A binder at this site must cover leucine and phenylalanine side chains on two helices, satisfy the exposed backbone of the turn between them, and accommodate the charged residues nearby. The target is a WXG100 family type VII secretion target from Eubacteriales.

Target sequence: MAEEKELYVVSAQLQALSEKLEGMQRTAAGCCDMLDQKAAELENFFAGRGGAALQKHFRRETECCREEMEGLHDYAERLQKIAAEYEAAEKENRNGAEGT

Starting minibinder, 89 residues: SMPEHISRLAEALREITRARAGESRTVRLSDGETVTIEKLSSDSNVINVRIDDRVILDDLGFDFPPEREPEQLRDFALRLAVVVRAATQ

Predicted starting complex, target first:
């Protein structure tokens, strides 16, 4: 009874966290796309060693951000899978107790 | 926060365009480190950027069309804020 409630609460919490991570990922990915667009607009107005370094470092950071966002998506998918496993286990316990 | 740092960097960049060689403007980050923008030439926009005493960008030139300068200085400040943040990690 208390154990069954705890499994349901854990599954619901994992699903909620997964949905929040997906929302954050979509927002951050959209920001990265906008930054790339603006980077192209300014590139011709910079000069010198520092100008080249600024552009190179900036593009590296947006690429790293994009890679992290893909990792968040993968993590969110794993949380959904774990949540589904907890729900399946709770369902099996319930069926076993009733159906014998 | 990042938007606050971008705004202050844009202001410093705007001020530095009017500065003489050797002048600098400093922006303090929320974690206690400082960003210093130093003008290298009175006749053109060439700067060094350092965090505390470490030069992270040297001989950085920029030349924006006057009609787009306010917008493009904000975009420049954005890029600089991102690079500075990464360098302080």
């Amino acid at each position: 009874m208390a154990e069954e409630k705890e499994l349901y609460v854990v599954s619901a919490q994992l699903q909620a966290l997964s949905e929040k991570l997906e929302g954050m990922q979509r927002t951050a990915a959209g920001c990265c796309d906008m930054l790339d667009q603006k980077a192209a607009e300014l590139e011709n107005f910079f000069a010198g060693r520092g100008g080249a370094a600024l552009q190179k470092h900036f593009r590296r950071e947006t690429e790293c951000c994009r890679e992290e966002m893909e990792g968040l998506h993968d993590y969110a998918e794993r949380l959904q899978k774990i949540a589904a496993e907890y729900e399946a286990a709770e369902k099996e316990n319930r069926n076993g107790a009733e159906g014998t | 926060s990042m938007p606050e740092h971008i705004s202050r960097l844009a202001e410093a960049l705007r001020e530095i365009t009017r500065a003489r060689a050797g002048e600098s403007r400093t922006v303090r980050l929320s974690d206690g480190e400082t960003v210093t923008i130093e003008k290298l030439s009175s006749d053109s926009n060439v700067i060094n950027v350092r965090i505390d005493d470490r030069v992270i960008l040297d001989d950085l030139g920029f030349d924006f069309p006057p009609e787009r300068e306010p917008e493009q200085l904000r975009d420049f400040a954005l890029r600089l804020a991102v690079v500075v943040r990464a360098a302080t990690q």

All structures and binding outcomes here are computed, and none has been measured.

At the start, binder residues 57 to 65, a strand and loop, run along target residues 45 to 54, while the binder's second helix lies against the target's helices. Each design is made from, and compared with, the best so far, called the reference.

## Design 1: L60F, D75L, V82F

Could L60F, D75L and V82F cost the binder some of its grip? Yes, the predicted grip loosens greatly. In the reference, strand residue Leu60 touches target Phe46, Gly50, Gly51 and Leu54; on the helix, Asp75 meets target Leu42 and Val82 meets target Phe58 and Glu61. The new design cannot be placed reliably, so crowding by the added rings is only a guess. The start remains the reference.

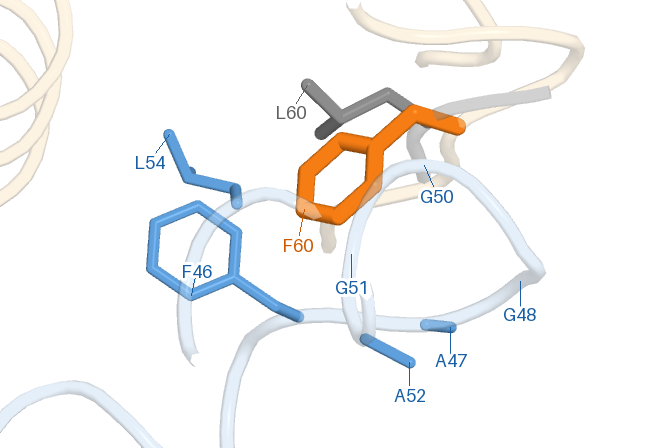
L60F overlaid on the reference pose, old side chain gray and new orange, with target residues including Phe46, Gly50 and Leu54 in blue. Only one of the repeated predictions is pictured each time, with dashes for its possible hydrogen bonds; the description keeps to bonds found in a majority of the models.

## Design 2: D59N, P65N, V83L

Is the version with D59N, P65N and V83L a better binder than the reference? No, it is predicted to be far poorer, and is dropped. Binder Asp59 forms a salt bridge with target Arg49, which neutral asparagine cannot do. Binder Pro65 rests on target Phe45, and Val83 on target Leu54, His57 and Phe58. With no dependable new structure, the cause stays unresolved.

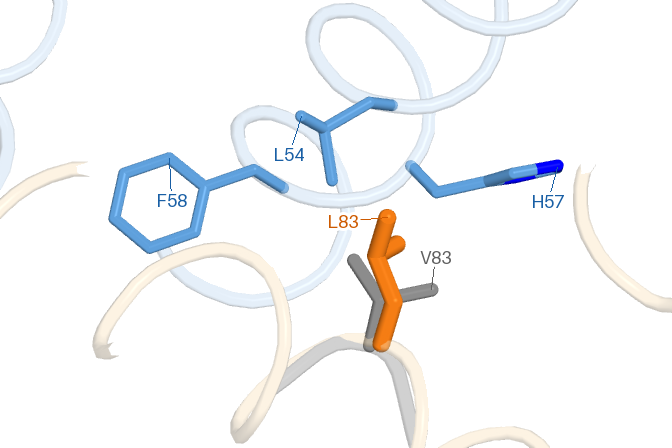
V83L overlaid on the reference pose, beside target Leu54, His57 and Phe58.

## Design 3: L60R, F62L, F64L

What is the expected outcome of L60R, F62L and F64L? Probably much weaker binding, so none is kept. All three original binder residues touch target Phe46. Adding a charge there while removing the loop's rings plausibly spoils a nonpolar cluster, but the new binding geometry is too uncertain to confirm this.

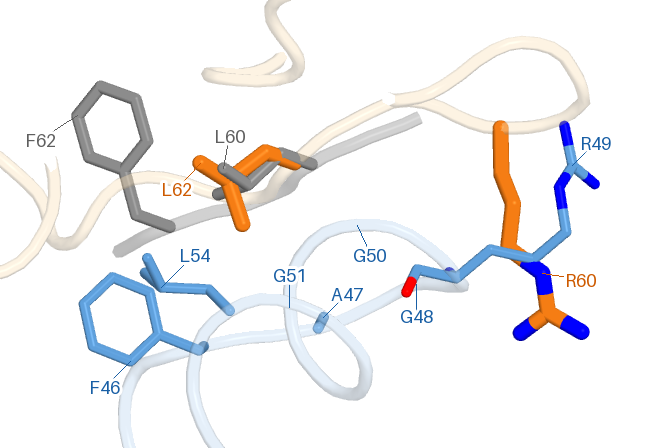
L60R and F62L overlaid on the reference pose, near target Phe46, Arg49 and Leu54.

## Design 4: H5R, Q72Y, F76L

Will H5R, Q72Y and F76L let the binder engage the target more strongly? Yes, more strongly in the prediction. On the second helix, Tyr72 keeps glutamine's contacts with target Leu42 and Phe45 and adds packing and a hydrogen bond to target Glu41. The smaller Leu76 retains target Phe46 but no longer reaches Leu54. Position 5, on the binder's first helix, makes no lasting contact. No single substitution can take the credit, and all three enter the new reference.

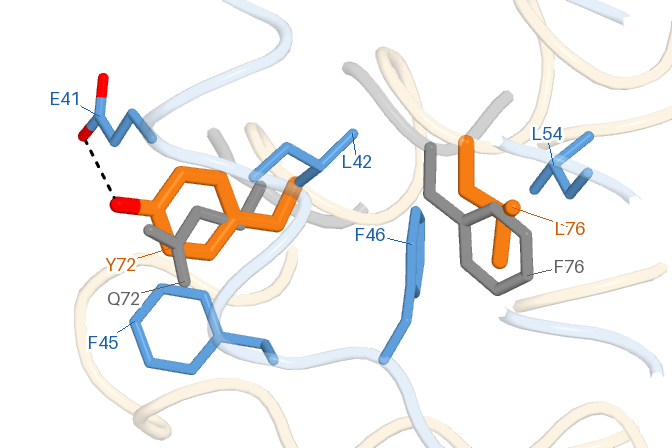
Q72Y and F76L with target Glu41, Leu42, Phe45, Phe46 and Leu54.

## Design 5: T26S

Could T26S loosen the binder's hold? No, the computed hold stays about the same. Neither threonine nor serine at this position on the binder's first strand keeps in contact with the target, so the lost methyl group probably matters little. Thr26 stays.

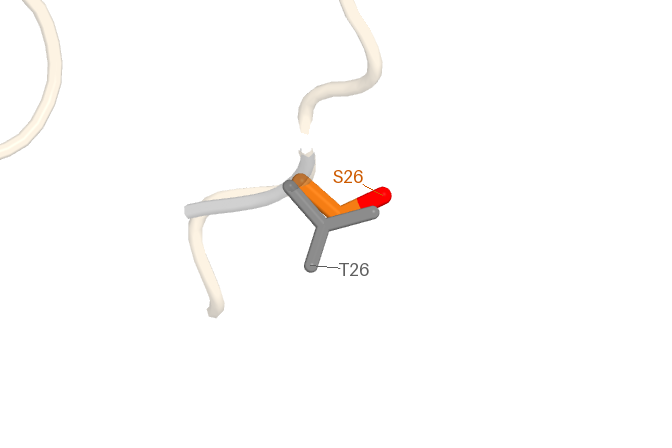
T26S, with no target residue near enough to draw.

## Design 6: D63N

Does D63N make a better binder than the reference? No, the two are predicted to be on par. This binder loop residue hydrogen-bonds to target Phe45 backbone to backbone, which asparagine does just as aspartate does. The reference is unchanged.

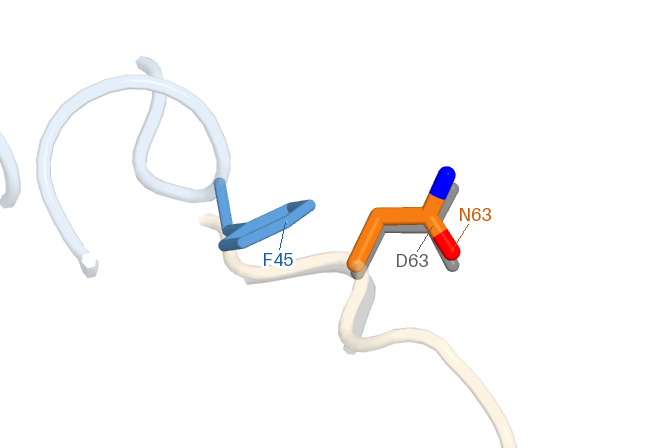
D63N beside target Phe45.

## Design 7: R79M

What should R79M do to binding? It is predicted to improve it greatly. On the second helix, Arg79 lies among target Ala39, Leu42, Phe46, Leu54 and Phe58, a nonpolar pocket. Methionine keeps these contacts except Leu42, while binder Leu80 gains target Leu54 and binder Val83 gains target Leu54 and Phe58. A shorter, flexible side chain seems to let the helix settle better, despite the loss of binder Glu71's salt bridge to target Lys38. This design becomes the reference.

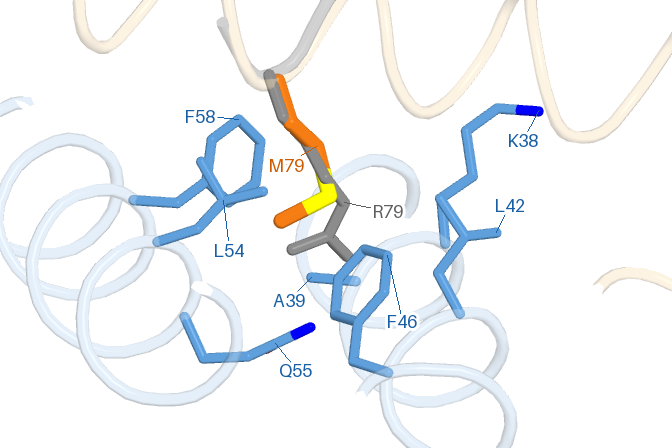
R79M among target Ala39, Leu42, Phe46, Leu54 and Phe58.

## Design 8: V46R, D59E, M79E

Will V46R, D59E and M79E strengthen binding? No, the modelled strength is about the same. Binder Glu79 still touches target Ala39, Leu54 and Phe58, though not Phe46. Binder Glu59 keeps the backbone bond to target Gly50 but loses the salt bridge to Arg49, and binder position 46 stays out of the interface. Tolerance of glutamate suggests that size matters more than hydrophobicity at 79, although the other substitutions could mask a cost. The reference stands.

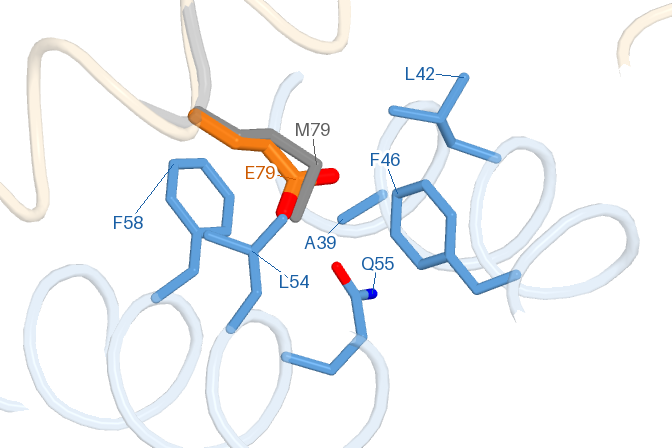
M79E among target Ala39, Phe46, Leu54 and Phe58.

## Design 9: R5H, D63N, Y72F

Could R5H, D63N and Y72F weaken the grip? No, the predicted grip is much as before. Binder Phe72 lies against target Glu41, Leu42 and Phe45 without tyrosine's hydrogen bond, which therefore looks dispensable. Binder Asn63 preserves its backbone bond, and His5 has no stable target partner. None is carried forward.

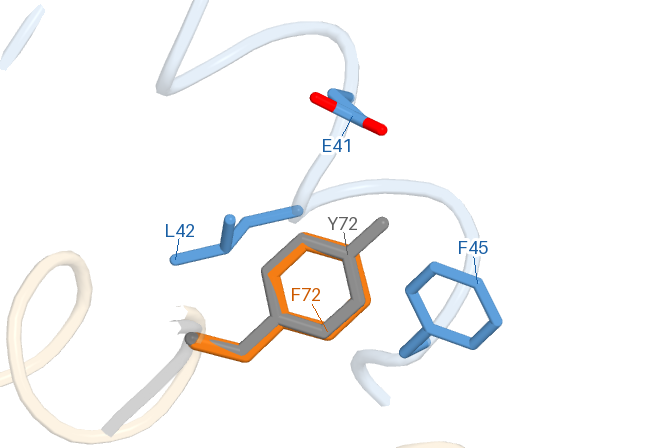
Y72F with target Glu41, Leu42 and Phe45.

## Design 10: D58Q, G61W, P65Q

Is the binder better with D58Q, G61W and P65Q? No, it is predicted to be poorer, and is set aside. Binder Gln58 gives up the salt bridge to target Arg49, and Gln65 loses proline's contact with target Phe45. Binder Trp61 adds packing against target Ala47, but the loop's Phe64 loses target Leu42 and Phe46. The losses apparently outweigh the gains, though no single substitution can be blamed.

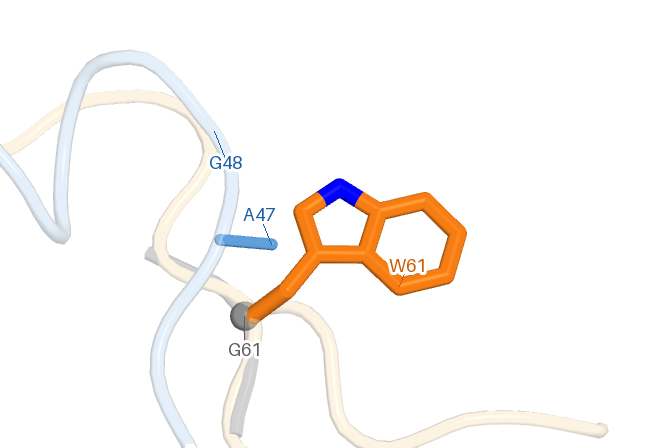
G61W beside target Ala47 and Gly48.

## Design 11: M79W

What outcome is expected of M79W? Probably greatly diminished binding. Tryptophan touches target Leu35 and Phe58, abandoning methionine's contacts with Ala39, Phe46 and Leu54. The binder's neighboring Leu78 and Leu80 also lose their packing. The rigid indole appears too large for the pocket, and Met79 stays.

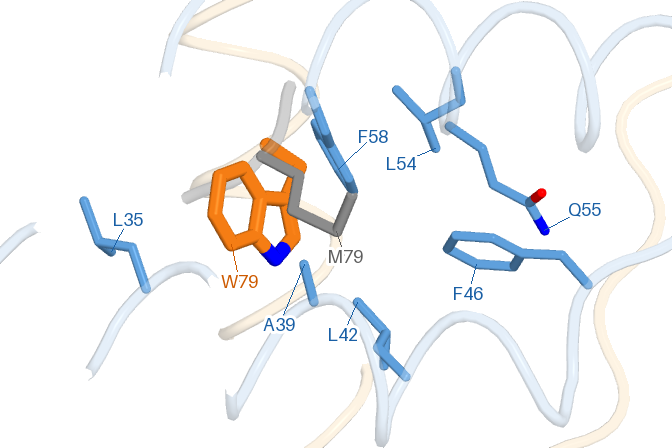
M79W with target Leu35, Ala39, Phe46, Leu54 and Phe58.

## Design 12: Y72N

Will Y72N make the binder engage more strongly? No, about as strongly, by prediction. Asparagine keeps target Leu42 but loses Glu41 and Phe45, and binder Arg68 loses its salt bridge to target Glu41. The contacts do not explain why this costs so little, and the result cautions against crediting Design 4 to tyrosine alone. The reference keeps Tyr72.

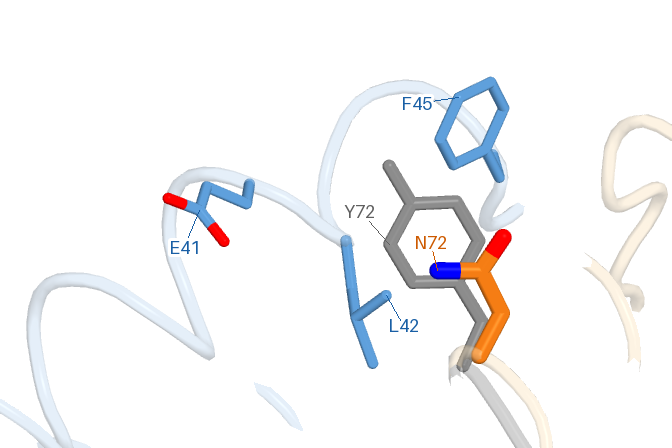
Y72N with target Glu41, Leu42 and Phe45.

## Design 13: L60Y

Could L60Y cost the binder some grip? Yes, the modelled grip loosens. Tyrosine keeps leucine's contacts with target Gly50 and Leu54 and adds Phe46 and Gly51. However, binder Phe62, Phe64 and Leu76 all lose target Phe46, suggesting that the larger ring displaces its neighbors. Leu60 is retained.

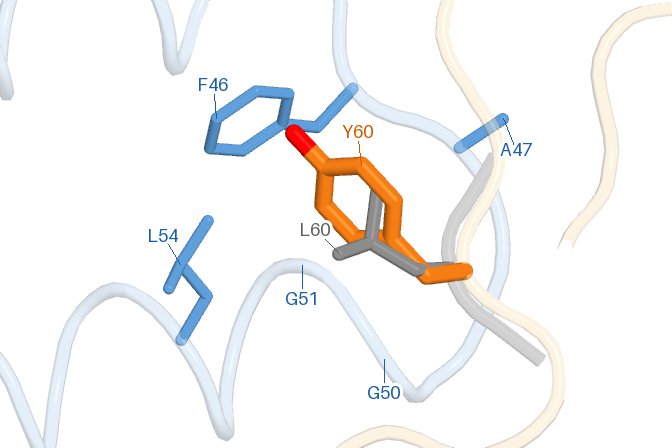
L60Y with target Phe46, Gly50, Gly51 and Leu54.

## Design 14: V83F

Does the V83F version bind better than the reference? No, it is computed to bind less well. Valine fits against target Leu54, His57 and Phe58, whereas phenylalanine misses Phe58. Binder Leu60 also loses target Leu54, and binder Ala86 loses target Glu61. The ring may prop this end of the helix away, so Val83 stays.

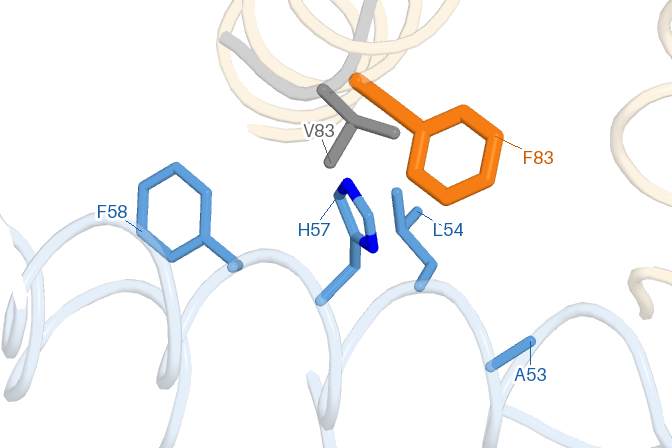
V83F with target Leu54, His57 and Phe58.

## Design 15: L57E

What is the expected effect of L57E? Probably little change in binding. On the binder strand, leucine touches target Ala53 and Leu54; glutamate keeps Leu54 and hydrogen-bonds to target His57. Next door, binder Asp58 loses its salt bridge to target Arg49 and its backbone bond to Gly50. Gains and losses may cancel, and the reference stands.

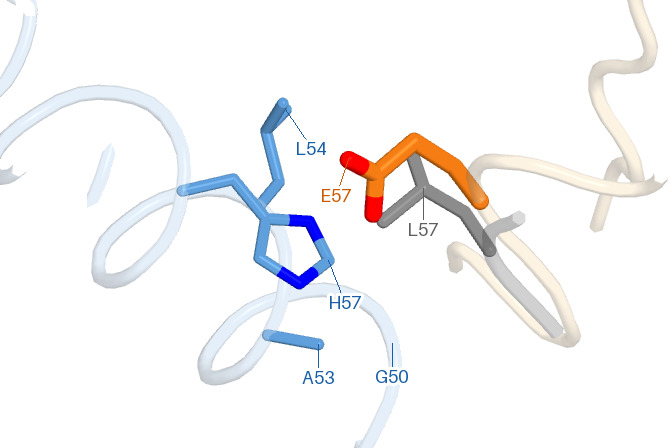
L57E with target Gly50, Ala53, Leu54 and His57.

## Design 16: G61V

Will G61V give stronger engagement? No, predicted binding is about as strong. Valine preserves this strand position's backbone hydrogen bond to target Ala47 and adds packing against it, with no evident benefit. Gly61 is kept.

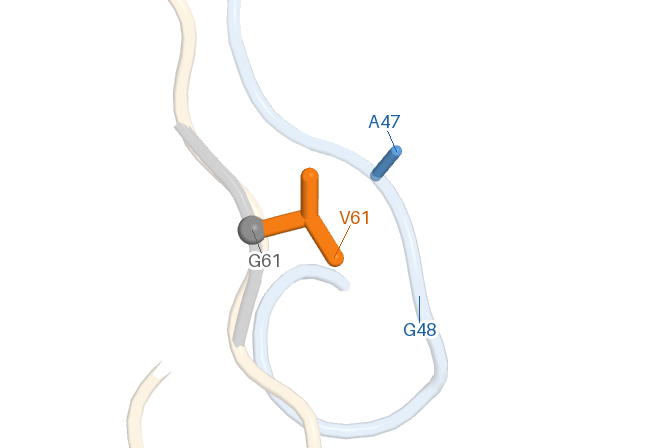
G61V beside target Ala47 and Gly48.

## What the target wants

The best overall is Design 7, which carries H5R, Q72Y, F76L and R79M and is predicted to bind far better than the start.

Final sequence: SMPERISRLAEALREITRARAGESRTVRLSDGETVTIEKLSSDSNVINVRIDDRVILDDLGFDFPPEREPEYLRDLALMLAVVVRAATQ

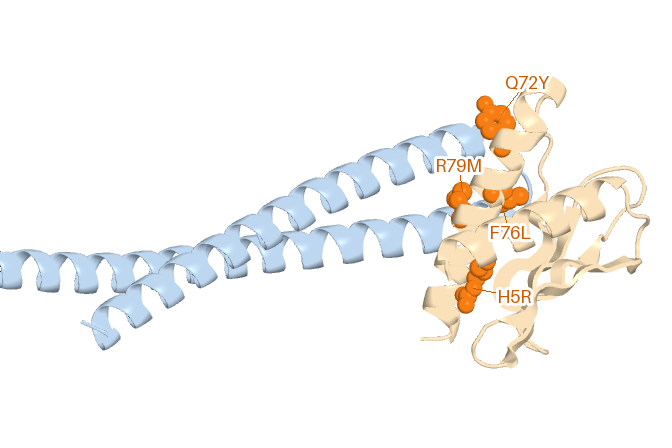
The final complex, target pale blue and binder pale orange, with side chains that differ from the start as orange spheres.

The predictions favor a binder that fits closely around target Phe46, Leu54 and Phe58. Binder position 79 is the clearest case: a flexible side chain of moderate size, such as methionine, does far better than arginine or tryptophan, and glutamate is tolerated in one combination. Leucine at 60 and valine at 83 are preferred to the aromatic rings tried there, which seem to disturb neighboring contacts.

Along the target's turn, the favored designs keep backbone hydrogen bonds from the binder's strand and loop, with some freedom of side chain at 57, 61 and 63. It seems prudent to retain binder Asp58 and Asp59 near target Arg49, and binder Phe62, Phe64 and Pro65 around target Phe45 and Phe46, although these are only substituted in groups. Binder position 72 accepts tyrosine, phenylalanine or asparagine. Above all, the predictions argue against added aromatic bulk at binder positions 60, 79 and 83.